Student: The target is a bacterial Ig-like domain-containing protein: MKNNLRLAWLPLAFFLLLASSTLWSADLVTGKWNCSGKGPDDEDVQFVLDLKQSGEKVTGTLTVGDDTYDISDGSIQGNSLELVTDIKGNHYVSTAIVESHKITASWKNDGGQTGHWEGEKTN

The starting nanobody, numbered sequentially, is: DVQLQESGGGSVQAGGSLTLSCTASGLTDDYIFLGWYRQAPGKERELIATIDRDGTTIYKDSVQGRFIITRDNTGDNTKSTVTLQMNRLKPEDTAVYYCNTWRFGYIDHTWGQGTRVTVSS

Predicted complex (target, then binder):
């Protein structure tokens, strides 16, 4: 039996389908998240993340009040989430720890300011 | 190239403390975060703490208040030492602990070789 994929159906099993197997990208982040933190002027900020995970790629939007911004870049590896957003001309990068219904994150912007935010999943 | 070297692992009884250390070299300005991951037997590797260049930290809930990550960037921006002080250790903290860094905005993670921590009841 060769390891050349054409595929059999036979016992996939083994088949390593490998391979397939596939899959191990648990989806930790897809959904809406109610988030809060401090902005660069130490102001309280509330926002919603509407995220979608596909493999290690994360996409979506961030909404503050009536303004919605695209996630410029996003990735997840294990429970480590990274998000990049541009908000009103400012470039923000967040690194975050994702747990079942909670995100805890640190952000930094181009000006060297830093802060924290956290989010709770709303389903 | 970025290189990471962990040390400080070992065996300890529950309730004890250990300090892990990681020396990082070859850093450029876009390696902002340093972190500790762990992998317990039969589990996936998980991020438990990060610290940025300015000392801002985040922690996984299960280690918050028991583990303290600190970072020393003495002198040169190309080198850092990162420490994980682990207090009130529990058997569930048994894992291989890895130091990690990544480039800002990229999926370019760099890993150390790991250091084993065993906590016995």
């Amino acid at each position: 039996m060769k390891n050349n994929l054409r595929l059999a159906w036979l016992p996939l099993a083994f088949f390593l389908l490998l391979a397939s197997s596939t899959l191990w990208s648990a989806d930790l982040v897809t959904g809406k998240w109610n988030c809060s933190g401090k902005g660069p002027d130490d102001e309280d900020v509330q926002f919603v993340l509407d995220l979608k995970q596909s493999g290690e790629k994360v996409t979506g939007t961030l909404t503050v009040g009536d303004d919605t911004y695209d996630i410029s870049d996003g990735s997840i590896q294990g429970n480590s989430l990274e998000l990049v957003t541009d908000i009103k001309g400012n470039h923000y990068v967040s690194t975050a720890i994702v747990e079942s219904h909670k995100i805890t994150a640190s952000w930094k912007n181009d000006g060297g300011q830093t802060g924290h935010w956290e989010g709770e999943k709303t389903n | 190239d970025v290189q990471l070297q962990e040390s400080g692992g070992g065996s300890v009884q529950a309730g004890g403390s250990l300090t892990l250390s990681c020396t990082a070299s070859g850093l450029t300005d876009d390696y902002i975060f340093l972190g500790w991951y762990r992998q317990a037997p039969g589990k996936e590797r998980e991020l438990i703490a990060t610290i940025d260049r300015d000392g801002t930290t985040i922690y996984k809930d299960s280690v918050q208040g028991r583990f303290i990550i600190t970072r020393d960037n003495t002198g040169d921006n190309t080198k850092s030492t990162v420490t994980l002080q682990m207090n009130r250790l529990k058997p569930e903290d048994t894992a291989v602990y890895y130091c990690n860094t990544w480039r800002f905005g990229y999926i370019d993670h760099t890993w150390g070789q790991g250091t084993r921590v065993t906590v016995s009841s």

Every structure and outcome here is a computed prediction, not a laboratory measurement.

In which direction do Y106→L and I107→Y, both in CDR3, shift predicted affinity?

Tutor: Upward; affinity likely rises. Y106 only grazes the target's E82, and leucine has no lasting partner. Y107 rests against the target's S75, as isoleucine does, so the contacts don't explain the gain. This mutant becomes the parent sequence.

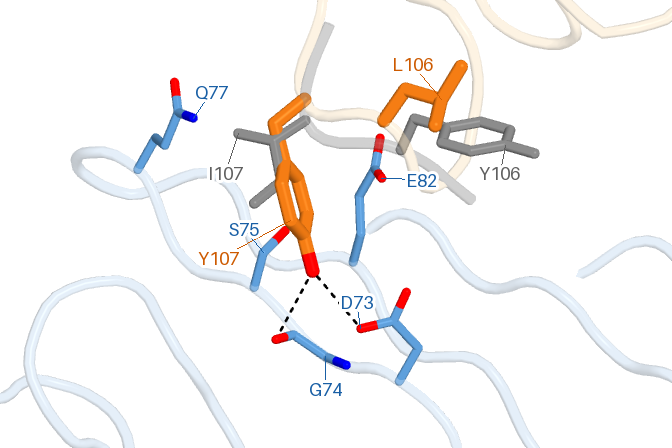
Y106→L and I107→Y near the target's D73, S75, Q77 and E82, with old side chains gray, new ones orange and target residues blue. Dashes in these pictures mark polar contacts in a single prediction; some don't hold up in repeat predictions, and the text doesn't count them.

Student: What does I58→F in CDR2 do to target engagement?

Tutor: Probably much weaker engagement. I58 nestles against the target's A96, I97, T104 and A105, while the mutant cannot be placed reliably. A rigid ring may be too bulky there. The parent sequence stays.

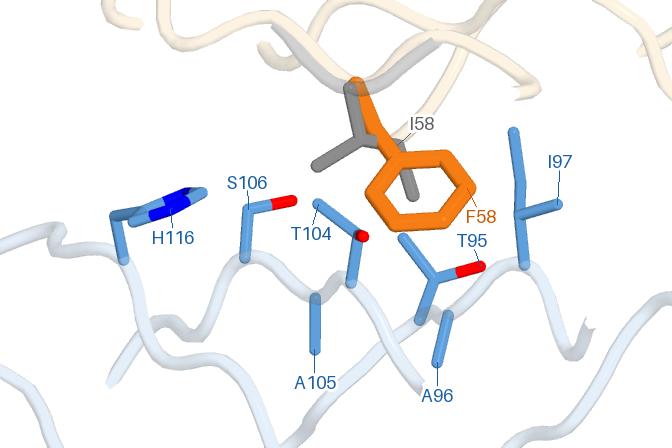
I58→F laid onto the earlier pose, by the target's A96, I97, T104 and A105.

Student: Does D52→K in CDR2 strengthen or weaken the complex?

Tutor: It is predicted to weaken it greatly, so we keep aspartate. D52 lies against the target's T114; with lysine, no dependable binding mode emerges. A longer, positive side chain may be unwelcome near the target's K108.

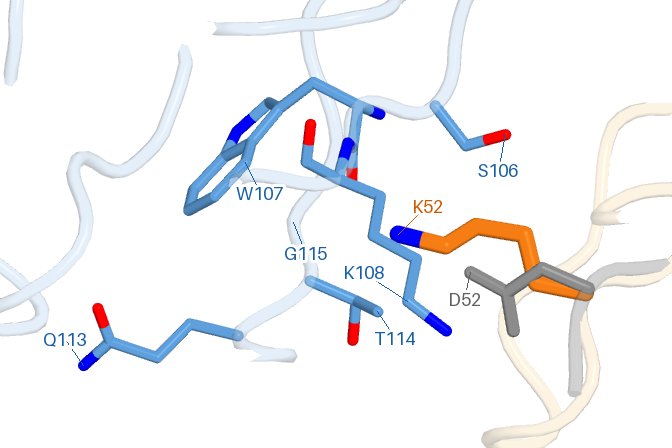
D52→K laid onto the earlier pose, near the target's K108 and T114.

Student: Are T50→S and D52→L together harmful or helpful?

Tutor: Very harmful, by prediction, and both are dropped. In the parent sequence, these CDR2 residues meet the target's T95, faintly, and T114, respectively. The mutant's placement is uncertain, and neither substitution can be blamed alone.

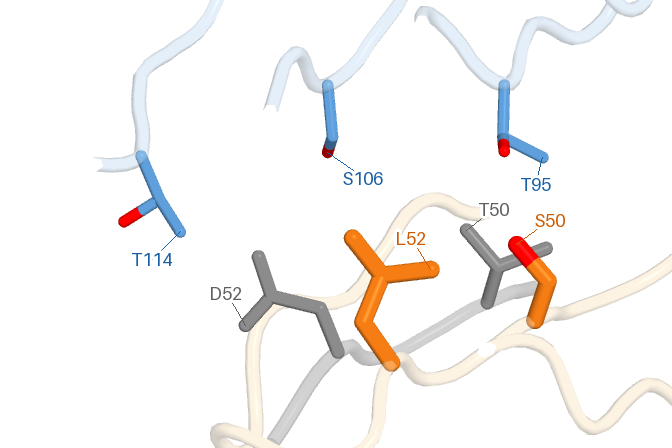
T50→S and D52→L near the target's T95, S106 and T114.

Student: With I32→L in CDR1, does the nanobody hold the target better or worse?

Tutor: Better, in the model. Leucine gives up isoleucine's contact with the target's K108, but the binder shifts. Its D52 and D54 gain salt bridges to K108, and its T57 a backbone hydrogen bond to the target's H116. The benefit seems indirect, and L32 carries forward.

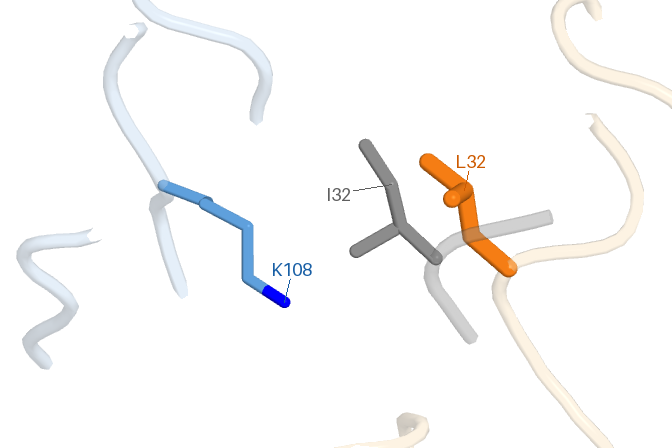
I32→L beside the target's K108.

Student: Which way does affinity move with R53→D in CDR2 and Y107→H?

Tutor: It likely rises. R53 has no stable partner, whereas aspartate forms a salt bridge with the target's K108. Y107 by now only skims the target's Q77, while histidine hydrogen-bonds to the target's D73 and S75. Either substitution could be responsible, and both join the parent sequence.

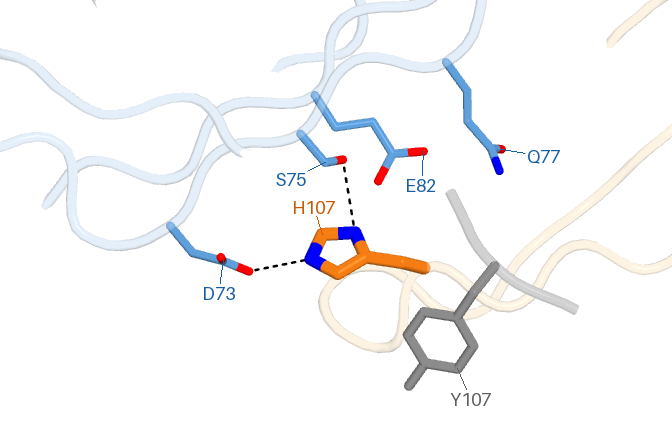
Y107→H among the target's D73, S75, Q77 and E82.

Student: What follows for engagement from F33→L in CDR1 with D52→I?

Tutor: Probably weaker engagement, so neither is kept. Leucine preserves phenylalanine's contact with the target's T95. Isoleucine touches the target's T114 but cannot reproduce aspartate's hydrogen bond to it or its salt bridge to K108. The binder's D54 loses its bridge too. Those polar losses may matter, though F33→L could contribute.

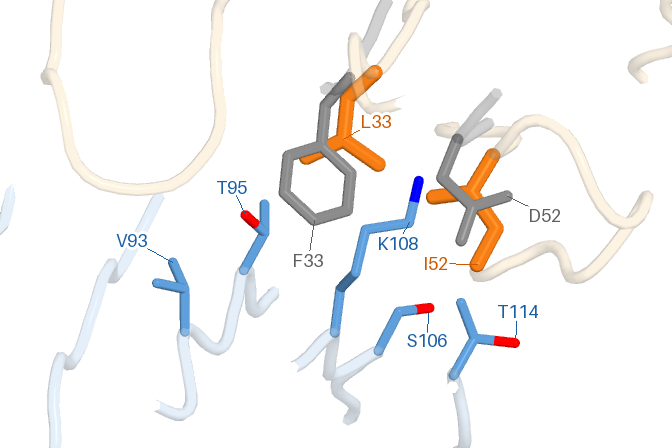
F33→L and D52→I near the target's T95, K108 and T114.

Student: Is the complex stronger or weaker with G55→K in CDR2?

Tutor: Neither, as modelled. Glycine and lysine both lack a consistent target partner, which probably explains the tolerance. The binder's K60 gains a contact with the target's E99 to no evident benefit, and the parent sequence stands.

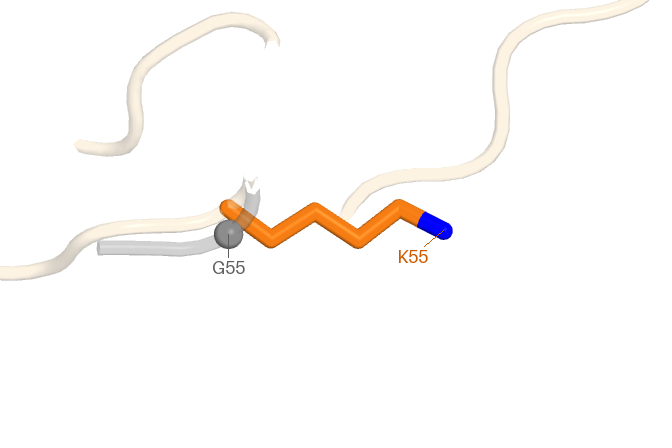
G55→K, with no target residue close enough to draw.

Student: Do F33→S and T57→I help or harm?

Tutor: They are predicted to do great harm, and both are discarded. Serine loses the ring's contact with the target's T95. Position 57 bonds to the target's H116 through its backbone, which isoleucine still does. The binder's D52 and T56 also lose hydrogen bonds to the target's T114. I suspect the missing ring, but the substitutions aren't separated.

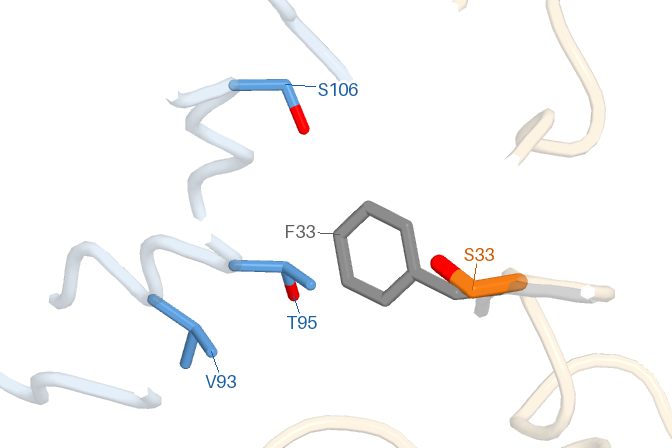
F33→S by the target's V93, T95 and S106.

Student: Is binding better or worse with D53→W and D54→G?

Tutor: Far worse, the prediction says. Both aspartates form salt bridges with the target's K108, and neither replacement holds on to anything. The binder's D52 loses its bridge as well, leaving that lysine without its acidic partners, a plausible cause. We retain the aspartates.

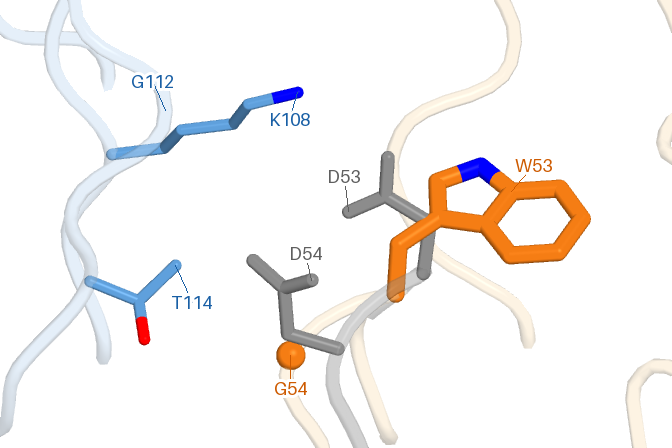
D53→W and D54→G near the target's K108, G112 and T114.

Student: Where does F104→W in CDR3 send affinity?

Tutor: Upward, most likely. Phenylalanine touches the target's V93, while the larger indole also reaches V84 and H91. The binder's L32 and F33 now meet V93 too, and its T50 meets T95. Broader nonpolar contact apparently outweighs losses that include D52's bridge to K108. W104 enters the parent sequence.

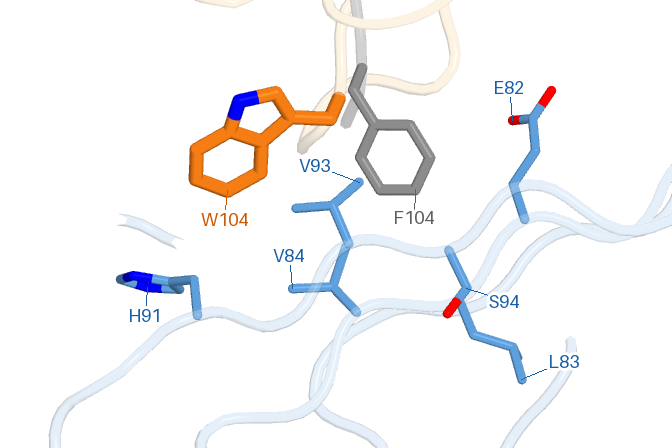
F104→W against the target's V84, H91 and V93.

Student: How does engagement respond to I58→V with H109→Y in CDR3?

Tutor: It is probably much weaker, and neither carries forward. Valine, one carbon smaller, keeps most of isoleucine's contacts but loses the target's T95 and A96. H109 hydrogen-bonds to the target's E82, whereas tyrosine only brushes Q77. Either loss could be costly.

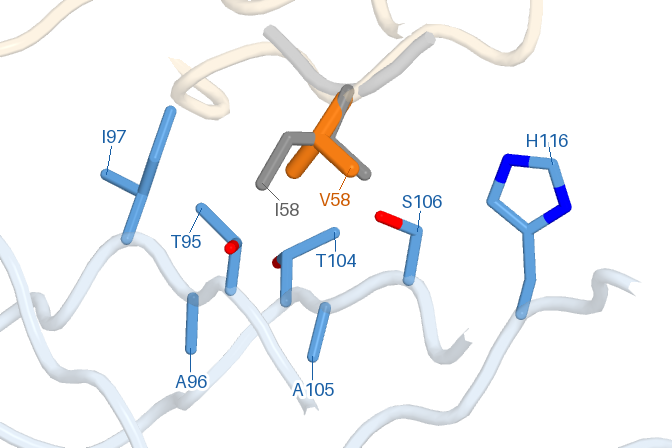
I58→V by the target's T95, A96, I97, T104, A105 and S106.

Student: Does L106→M strengthen the complex or weaken it?

Tutor: The model suggests it does neither. Leucine scarcely reaches the target's D73, and methionine finds no regular partner, so this side chain seems to contribute little. L106 stays.

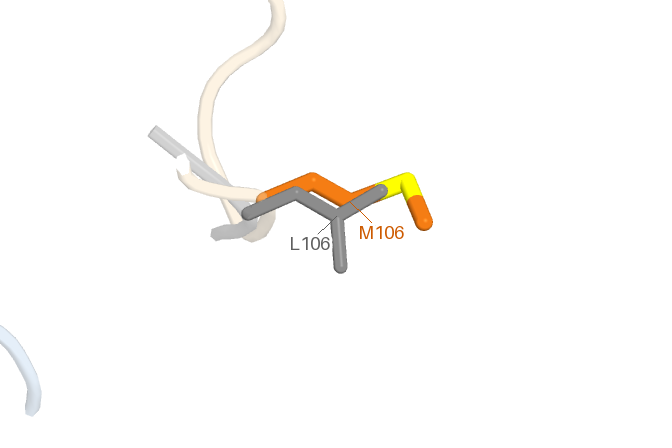
L106→M, with no target residue near enough to show.

Student: Is T56→S with H107→F helpful or harmful?

Tutor: Predicted to be very harmful, so both are set aside. T56 touches the target's T114 and H116 and hydrogen-bonds to T114; serine has just a hydrogen bond to H116. Phenylalanine covers histidine's patch, plus the target's V84, but cannot make its hydrogen bonds to D73 and E82. That acidic pair may prefer a donor, though serine could share the blame.

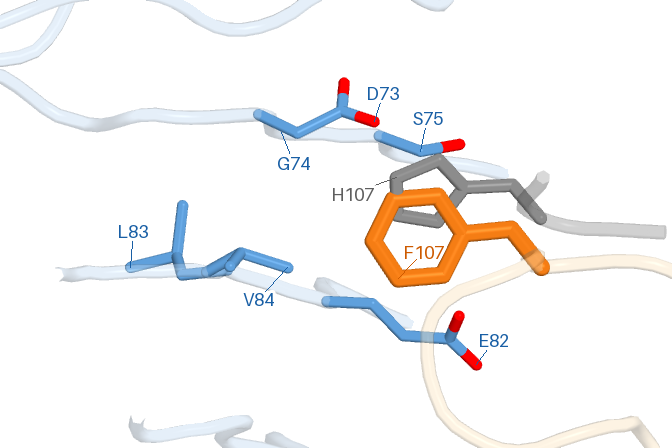
H107→F among the target's D73, G74, S75, E82 and V84.

Student: How does the T50→V mutant compare with the parent sequence at binding the target?

Tutor: Far worse, as computed, so threonine remains. It sits against the target's T95, while valine makes only glancing contact with T95 and I97. The binder's L32 and F33 also lose the target's V93. Valine is similar in size, so the hydroxyl may matter, although the contacts don't show how.

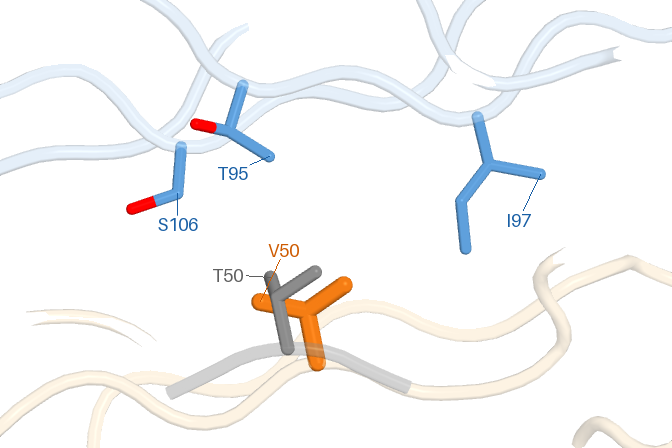
T50→V near the target's T95, I97 and S106.

Student: Which design comes out on top, and what does this target want?

Tutor: The one carrying I32→L, R53→D, F104→W, Y106→L and I107→H, predicted to bind far better than the start, with a confidently modelled interface: DVQLQESGGGSVQAGGSLTLSCTASGLTDDYLFLGWYRQAPGKERELIATIDDDGTTIYKDSVQGRFIITRDNTGDNTKSTVTLQMNRLKPEDTAVYYCNTWRWGLHDHTWGQGTRVTVSS

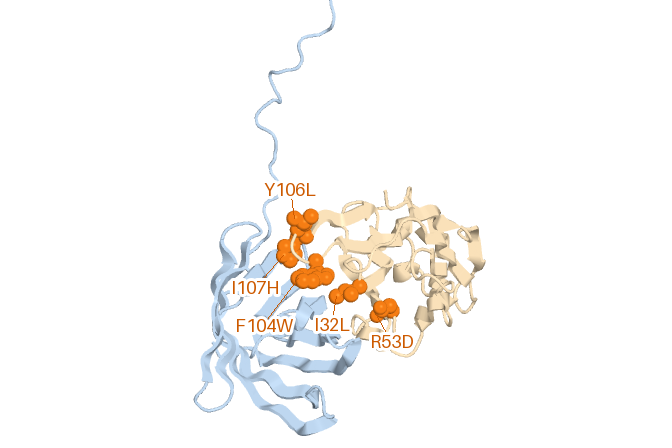
The final complex, target pale blue and binder pale orange, with side chains that differ from the start as orange spheres.

Tutor: The predictions favor a binder that combines close packing on the target's strands with well-placed polar groups. The binder's L32, F33, W102 and W104 gather around the target's V93, with tryptophan preferred to phenylalanine at 104. I58 fits between the target's T95–I97 and T104–S106, and threonine suits position 50.

In CDR2, the predictions favor acids: D53 and D54 pair with the target's K108, while D52, along with T56, hydrogen-bonds to T114. In CDR3, H107 and H109 offer hydrogen bonds to the target's acidic D73 and E82 patch. The framework contributes too, with Y37 and L47 at the target's N79 and S80, and K60 and D61 bridging to its E99 and K102.

Positions 55 and 106 look tolerant. The predictions argue against phenylalanine at 58, lysine at 52 and valine at 50. Less certainly, since those substitutions come in pairs, they discourage shrinking F33 or I58, removing the CDR2 aspartates or replacing the CDR3 histidines.